# Shaping a nanobody against ribosomal protein uL23

The starting design is a nanobody (VHH) of 113 residues, modeled against large ribosomal subunit protein uL23 from Leuconostoc mesenteroides subsp. mesenteroides. Every structure and binding outcome here is a computed prediction, with no experimental measurement behind it.

Target sequence: MDARDIIRRPIITEASMAQTERKRYVFEVDTRATKPEIKKAIEEIFEVKVSGLNTANVRGKKKRQGRYVGYTRKLKKATVTLSKDSKDIQIFNEG

Starting nanobody: DVQLQASGGGSVQAGGSLRLSCVASQNVDDFMAMGWYRQVPGSQRERVALIVNDYAFYAGSVEGRFTISRDNAKNSIYLQMNNLKPEDSAVYYCRAFDDSSYWGQGTQVTVSS

The two are predicted to dock like this:
């Protein structure tokens, strides 16, 4: 039995936080997740209305440690736009 | 088929603390998200805390006072409630999300002044 982790985490950067003023929120999502699945998950978990959704695949980044080369993992970003009459998503606040 | 068992409610004086527990019938890793909700009679259930993997989201009214956590070994999530106020009195429910969502039974929290 698989509950896929469609929504993995919020992406919190200066850029993504600035977008929240325009009701846009950026999440890391499962690389196999489809837009309809992401929309349904966001609307259900956060109890919001999604009016727009864009996804982008982000390549793993090369990392070096001495003579060893590795890559950071691939991720998929979802930029979720909420309808203007929707509740906002309360972004994680560590204090 | 998914069963959630919430417990840990009780009566406490304002300023006190309680810890709620929710035990799941399957591995809590398998859920996309889990959370705590509360309901005062005559009102809709409101989300208090949500955990998505290791990231927590809180209602503004409980931020800094409540902490949600997950213990995969015990198939449980918890809600640590500190500095309780009378307005925190409610029935508290846990909820889990996968392809659908599941509710636990309520556990009553009563905070007296």
């Amino acid at each position: 039995m698989d509950a896929r982790d469609i929504i993995r985490r919020p992406i919190i950067t200066e850029a993504s936080m600035a977008q929240t003023e325009r009701k846009r929120y950026v999440f890391e999502v499962d690389t196999r997740a489809t837009k309809p699945e992401i929309k349904k998950a966001i609307e259900e978990i956060f109890e919001v209305k999604v009016s727009g959704l864009n996804t982008a695949n982000v390549r793993g980044k090369k990392k070096r440690q001495g003579r060893y080369v590795g890559y950071t993992r691939k991720l998929k970003k979802a930029t979720v736009t909420l309808s203007k009459d929707s509740k906002d998503i309360q972004i994680f606040n560590e204090g | 088929d998914v069963q959630l068992q919430a417990s840990g409610g009780g009566s406490v004086q304002a300023g006190g603390s309680l810890r709620l527990s929710c035990v799941a019938s399957q591995n809590v890793d398998d859920f996309m998200a889990m959370g705590w909700y509360r309901q005062v009679p005559g009102s809709q259930r409101e989300r208090v805390a949500l955990i998505v993997n290791d990231y927590a989201f809180y209602a503004g009214s409980v931020e800094g006072r409540f902490t949600i956590s997950r213990d995969n070994a015990k198939n449980s999530i918890y809600l640590q409630m500190n500095n309780l106020k009378p307005e925190d009195s409610a029935v508290y429910y846990c909820r889990a999300f996968d392809d659908s969502s599941y509710w636990g039974q309520g556990t009553q929290v009563t905070v007296s002044s």

Numbering runs sequentially along each chain rather than following an antibody scheme. The nanobody sits over the target's helical residues I45 and F46, with M32, A33, L50 and F97 all touching I45. Its CDR1 reaches the target's N-terminus, CDR2 follows target residues I7 to P10, and CDR3 lies beside target E44 and E47.

Each step makes substitutions in the baseline, the best nanobody so far, and is compared with it.

## Contacts across the CDR loops

F57M replaces a CDR2 ring that rests against target P10, F46 and I91. The modeled complex suggests that this loosens binding. No reliable pose emerges, so the new contacts are unknown, but a flexible methionine may fill this hydrophobic spot less well.

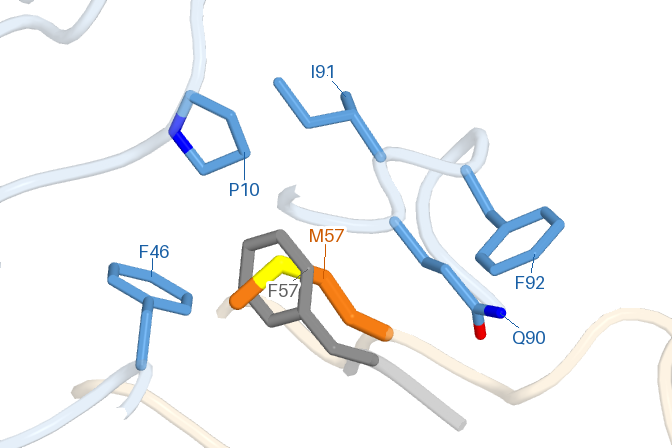
F57M near target P10, F46 and I91, with the old side chain gray, the new one orange and target residues blue. Throughout, dashed lines are the polar contacts of just the one model drawn; a bond that most other predictions lack is treated as absent in the text.

S100G removes a CDR3 side chain that has no consistent contact with the target. Following this substitution, the nanobody is predicted to bind about as strongly as before. The glycine only grazes target E44, and binder D98 loses touch with target A3. The serine seems to contribute little, and the baseline stays.

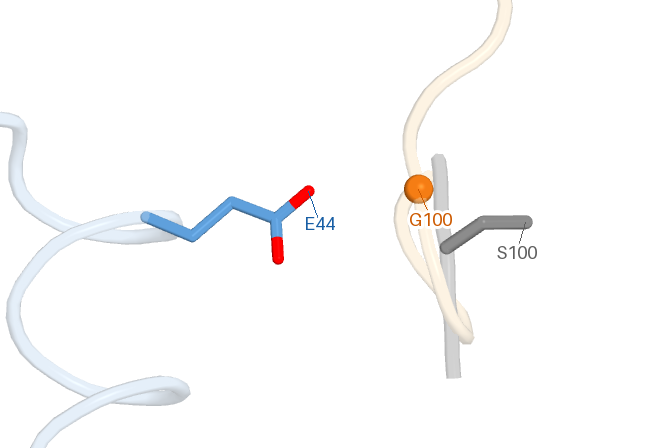
S100G beside target E44.

R95G removes the CDR3 arginine that forms a salt bridge with target E47. It may render the nanobody a weaker binder, according to the prediction. The variant has no dependable placement. Glycine gives up both charge and bulk, and either loss could matter.

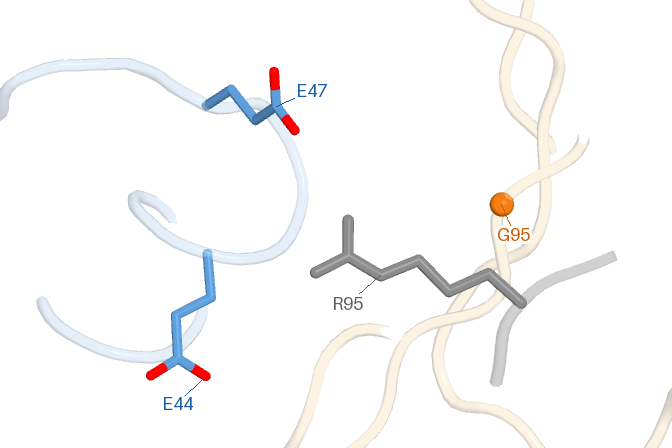
R95G with target E44 and E47.

F31H alters a CDR1 residue that only brushes target A3. Relative to the baseline, it lowers predicted affinity, and the pose becomes uncertain. So faint a contact does not explain this; the phenylalanine might instead support its own loop.

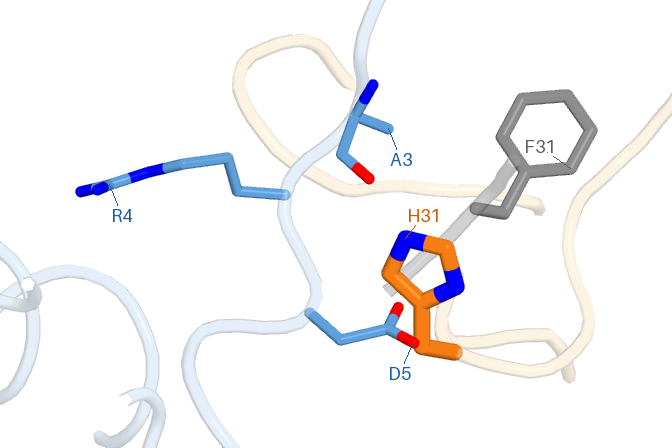
F31H near target A3, R4 and D5, with the variant laid onto the earlier design's pose.

## CDR2 and the central helix

N53S/Y55F/R95F changes both CDR2 and CDR3. Binder N53 hydrogen-bonds to the backbone of target R8, Y55 lies against target R9 and P10, and R95 pairs with target E47. In simulations of the complex, the variant is predicted to bind more favorably, and it becomes the baseline.

S53 now hydrogen-bonds to target D5 and the I7 backbone while touching R8. F55 keeps the tyrosine's partners and adds target N93, and F95 trades the salt bridge for packing against target I45. Binder Y37 also gains a hydrogen bond to that isoleucine's backbone. A closer polar fit and more hydrophobic burial are plausible causes, though no single substitution can take the credit.

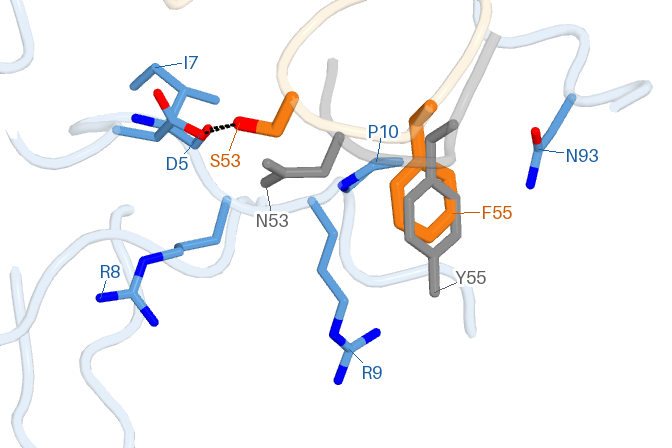
N53S and Y55F among target D5, I7, R8, R9, P10 and N93.

L50M/F55Q replaces the leucine covering target I45 and F46 and the ring contacting target R9, P10 and N93. The modeling suggests that the pair greatly loosens binding, and it yields no trustworthy pose. A more flexible chain at the center and a polar amide over proline could each weaken the packing.

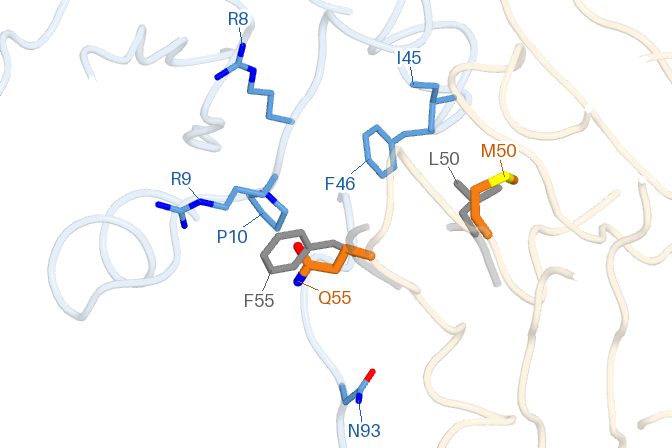
L50M and F55Q with target R9, P10, I45, F46 and N93.

A56L/F57M/F95R alters an alanine skimming target F92, the ring against target P10, F27, F46 and I91, and the ring on target I45. Following these substitutions, the nanobody is expected to bind more weakly.

The pose shifts. L56 finds no lasting partner, M57 retains only target F46 and I91, and binder Y37 loses its backbone hydrogen bond. R95 recovers the salt bridge with target E47, which apparently cannot offset the lost packing.

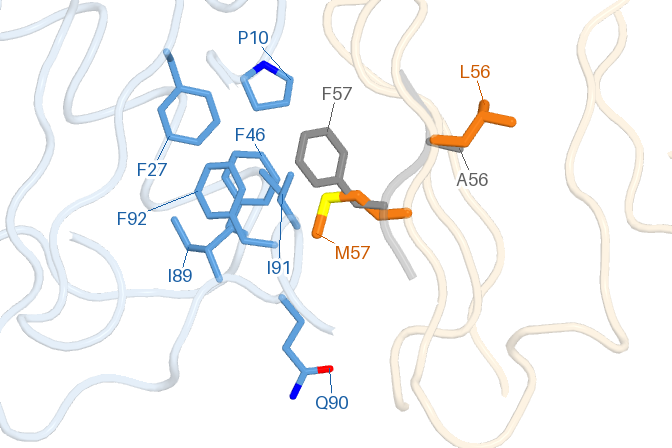
A56L and F57M near target P10, F27, F46, I91 and F92.

## CDR1 and the flanking loops

M32I/F55M/A56L starts with the CDR1 methionine that spans target D5, I6, I7 and I45. Binder F55 touches target R9, P10 and N93, while A56 has marginal contact with target F92. Together, the substitutions may make the nanobody a far less potent binder in the model.

I32 reaches just target R4 and I6, M55 keeps only target P10, and L56 again has no steady partner. The shorter, branched isoleucine probably cannot bridge from the N-terminal loop to the helix, although the other changes may share the blame.

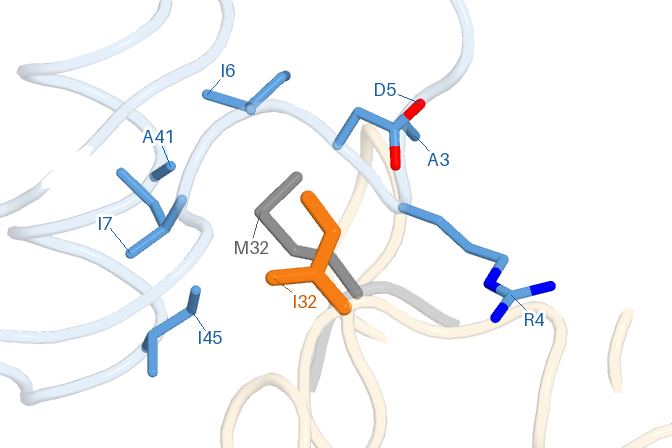
M32I with target R4, D5, I6, I7 and I45.

A56I/F97Y enlarges that same alanine near target F92 and adds a hydroxyl to the CDR3 ring lying on target A41, E44 and I45. The pair raises computed affinity and is carried forward.

Y97 keeps the same partners, and I56 has no stable target contact. Elsewhere, binder S101 gains a backbone hydrogen bond to target E44, and binder E63 moves away from the like-charged target E94. These indirect adjustments may explain the gain, but neither substitution is tested alone.

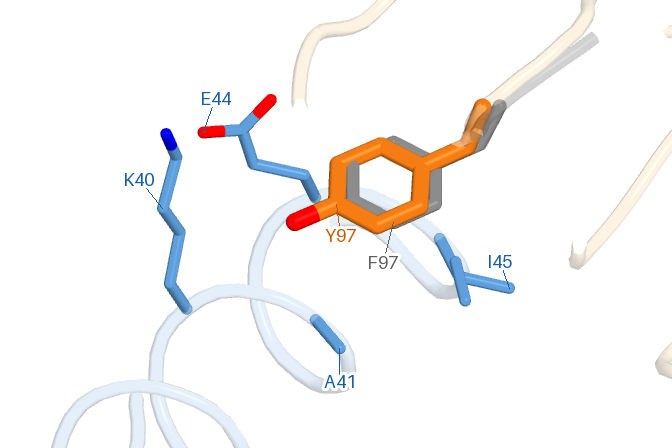
F97Y against target K40, A41, E44 and I45.

## The surface around target I45 and F46

F57M/F95Y changes the ring contacting target P10, F46 and I91 and the one contacting target I45. In the simulated complex, this variant is predicted to bind less favorably than the baseline.

Y95 still touches target I45, but M57 holds only F46. The binder's framework arginines, R45 and R47, lose hydrogen bonds to target K87 and F46, respectively. Both earlier variants with M57 also fared worse, which makes it the likelier cause without clearing the tyrosine.

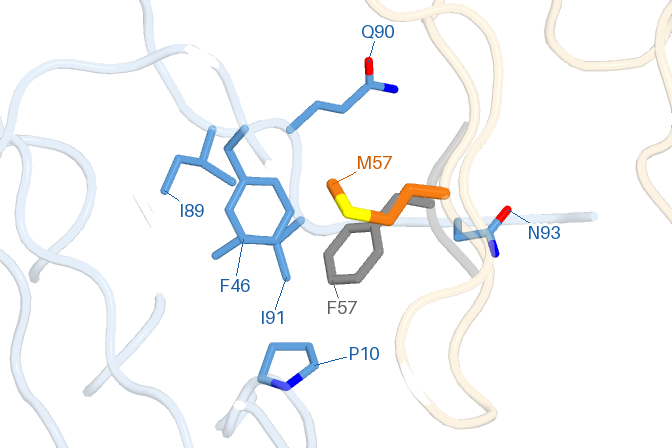
F57M with target P10, F46, I89 and I91.

F57E puts a negative charge in place of that ring on target P10, F46 and I91. The modeled complex suggests that binding is essentially unchanged, so F57 stays.

E57 keeps contact with target F46, packs against Q90 and hydrogen-bonds to its backbone. An aromatic ring is therefore not essential here. Glutamate seems to make up for lost packing with a polar bond that methionine does not provide.

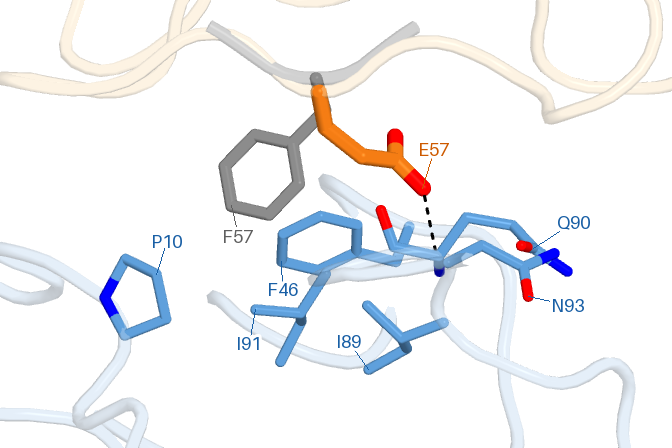
F57E near target P10, F46, Q90 and I91.

## CDR3 along the helix, and neighboring CDR2

Y97W enlarges the ring resting on target A41, E44 and I45. Following this substitution, the nanobody is predicted to bind more strongly, and the variant becomes the baseline.

W97 extends to target K40 and hydrogen-bonds to E44. Binder D99 gains a salt bridge with target K40, while binder S101 loses its bonds to target E44. The indole likely suits this site because it offers a broad face and a hydrogen-bond donor together.

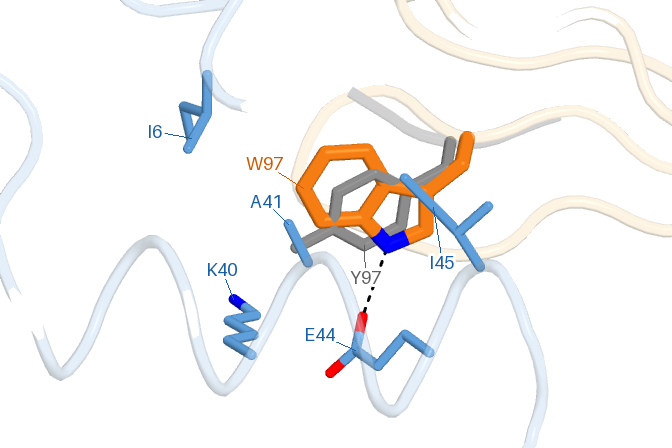
Y97W along target K40, A41, E44 and I45.

W97H shrinks the ring that covers target K40, A41, E44 and I45 and hydrogen-bonds to E44. The prediction is that this may leave the nanobody less potent at binding. H97 touches only target E44 and I45, without the hydrogen bond, again suggesting that ring size matters.

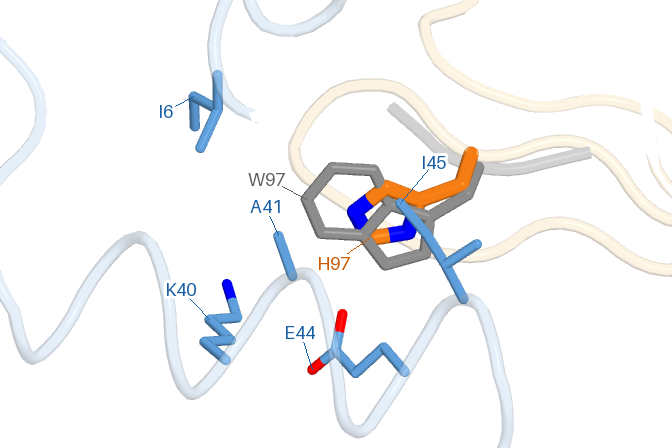
W97H beside target K40, A41, E44 and I45.

V52P replaces the CDR2 valine nestled against target I7 and F46. Against the baseline, it sharply lowers predicted affinity, and no convincing pose is found. Proline restricts the backbone and lacks an amide hydrogen, so it may distort CDR2 as well as disturb the packing.

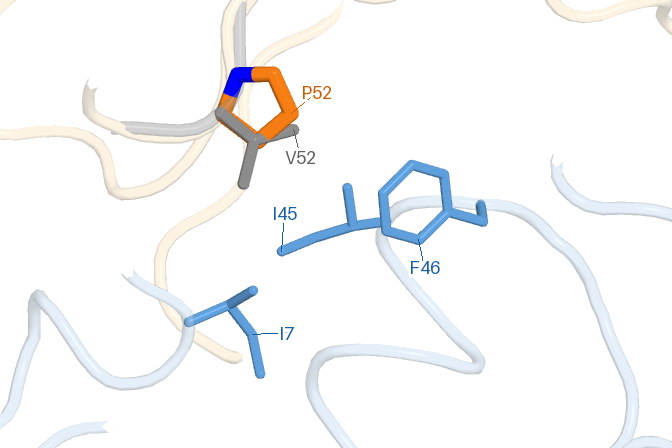
V52P near target I7, I45 and F46, with the variant laid onto the earlier design's pose.

F95N swaps the ring on target I45 for a small polar amide. In simulations, the variant is predicted to bind far less favorably. N95 makes no persistent target contact. Like glycine earlier, it probably lacks the reach either to cover target I45 or to pair with E47.

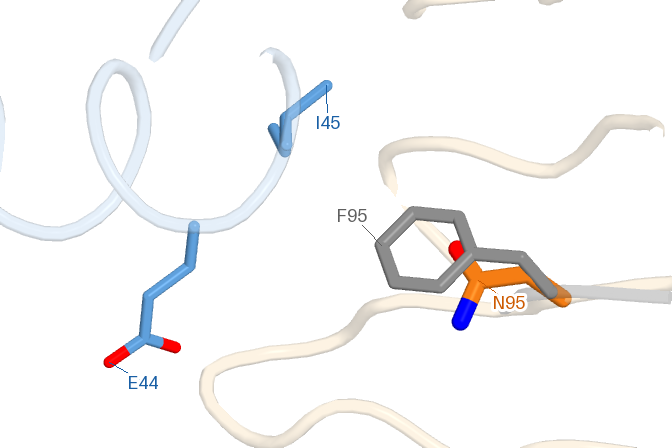
F95N with target E44 and I45.

W97S/D99Y/S100L replaces the tryptophan spread over target K40, A41, E44 and I45, the aspartate tied to target K40 by a salt bridge and a backbone hydrogen bond, and a serine just skirting target E44. The modeling suggests that binding loosens greatly, with no credible pose. Removing both the large ring and the charge partner likely undoes CDR3's hold on the helix, though their shares cannot be separated.

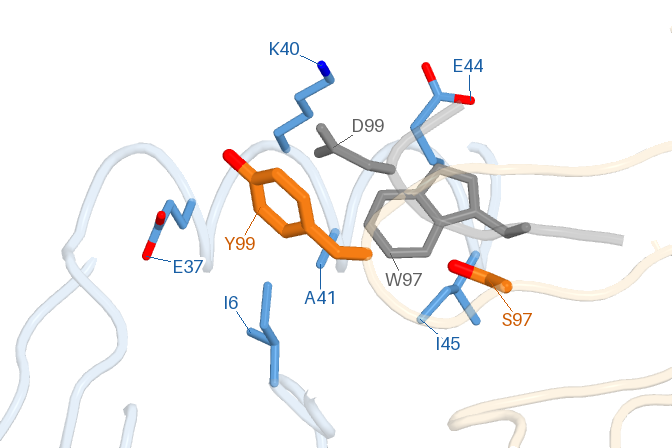
W97S and D99Y near target K40, A41, E44 and I45.

## What the target favors

The best design carries N53S/Y55F/A56I/R95F/F97W. It is predicted to bind far better than the start, with moderate confidence in the modeled interface.

Final nanobody: DVQLQASGGGSVQAGGSLRLSCVASQNVDDFMAMGWYRQVPGSQRERVALIVSDFIFYAGSVEGRFTISRDNAKNSIYLQMNNLKPEDSAVYYCFAWDDSSYWGQGTQVTVSS

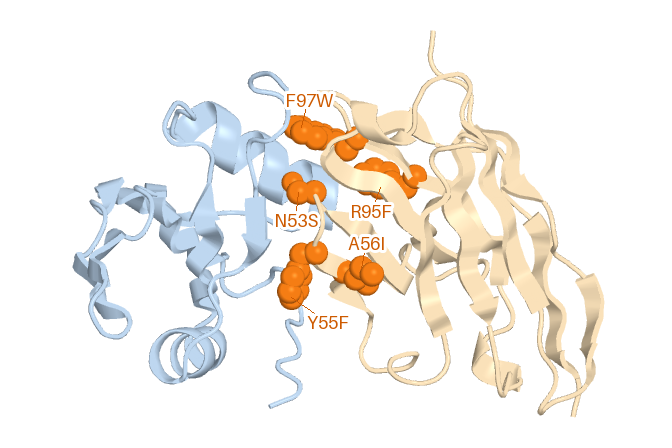
The final complex, with the target pale blue, the binder pale orange and side chains that differ from the start as orange spheres.

The predictions favor hydrophobic coverage of target I45 and F46, supplied by binder M32, L50, V52 and F95 and edged by backbone hydrogen bonds from binder Y37 and R47. The clearest single gain is tryptophan at binder position 97, which spreads along the helix while binder D99 pairs with target K40.

In CDR2, they favor a small hydrogen-bonding side chain at 53 and phenylalanine at 55, though these arrived together with F95. Position 57 accepts either phenylalanine for packing or glutamate for bonding to the target's Q90 backbone.

In the binder, they argue against methionine at 57, proline at 52, histidine at 31, and small side chains at 95 or 97. Changes to M32, L50 and D99 fared poorly but were tried only in combinations, so the case for keeping those residues is less direct.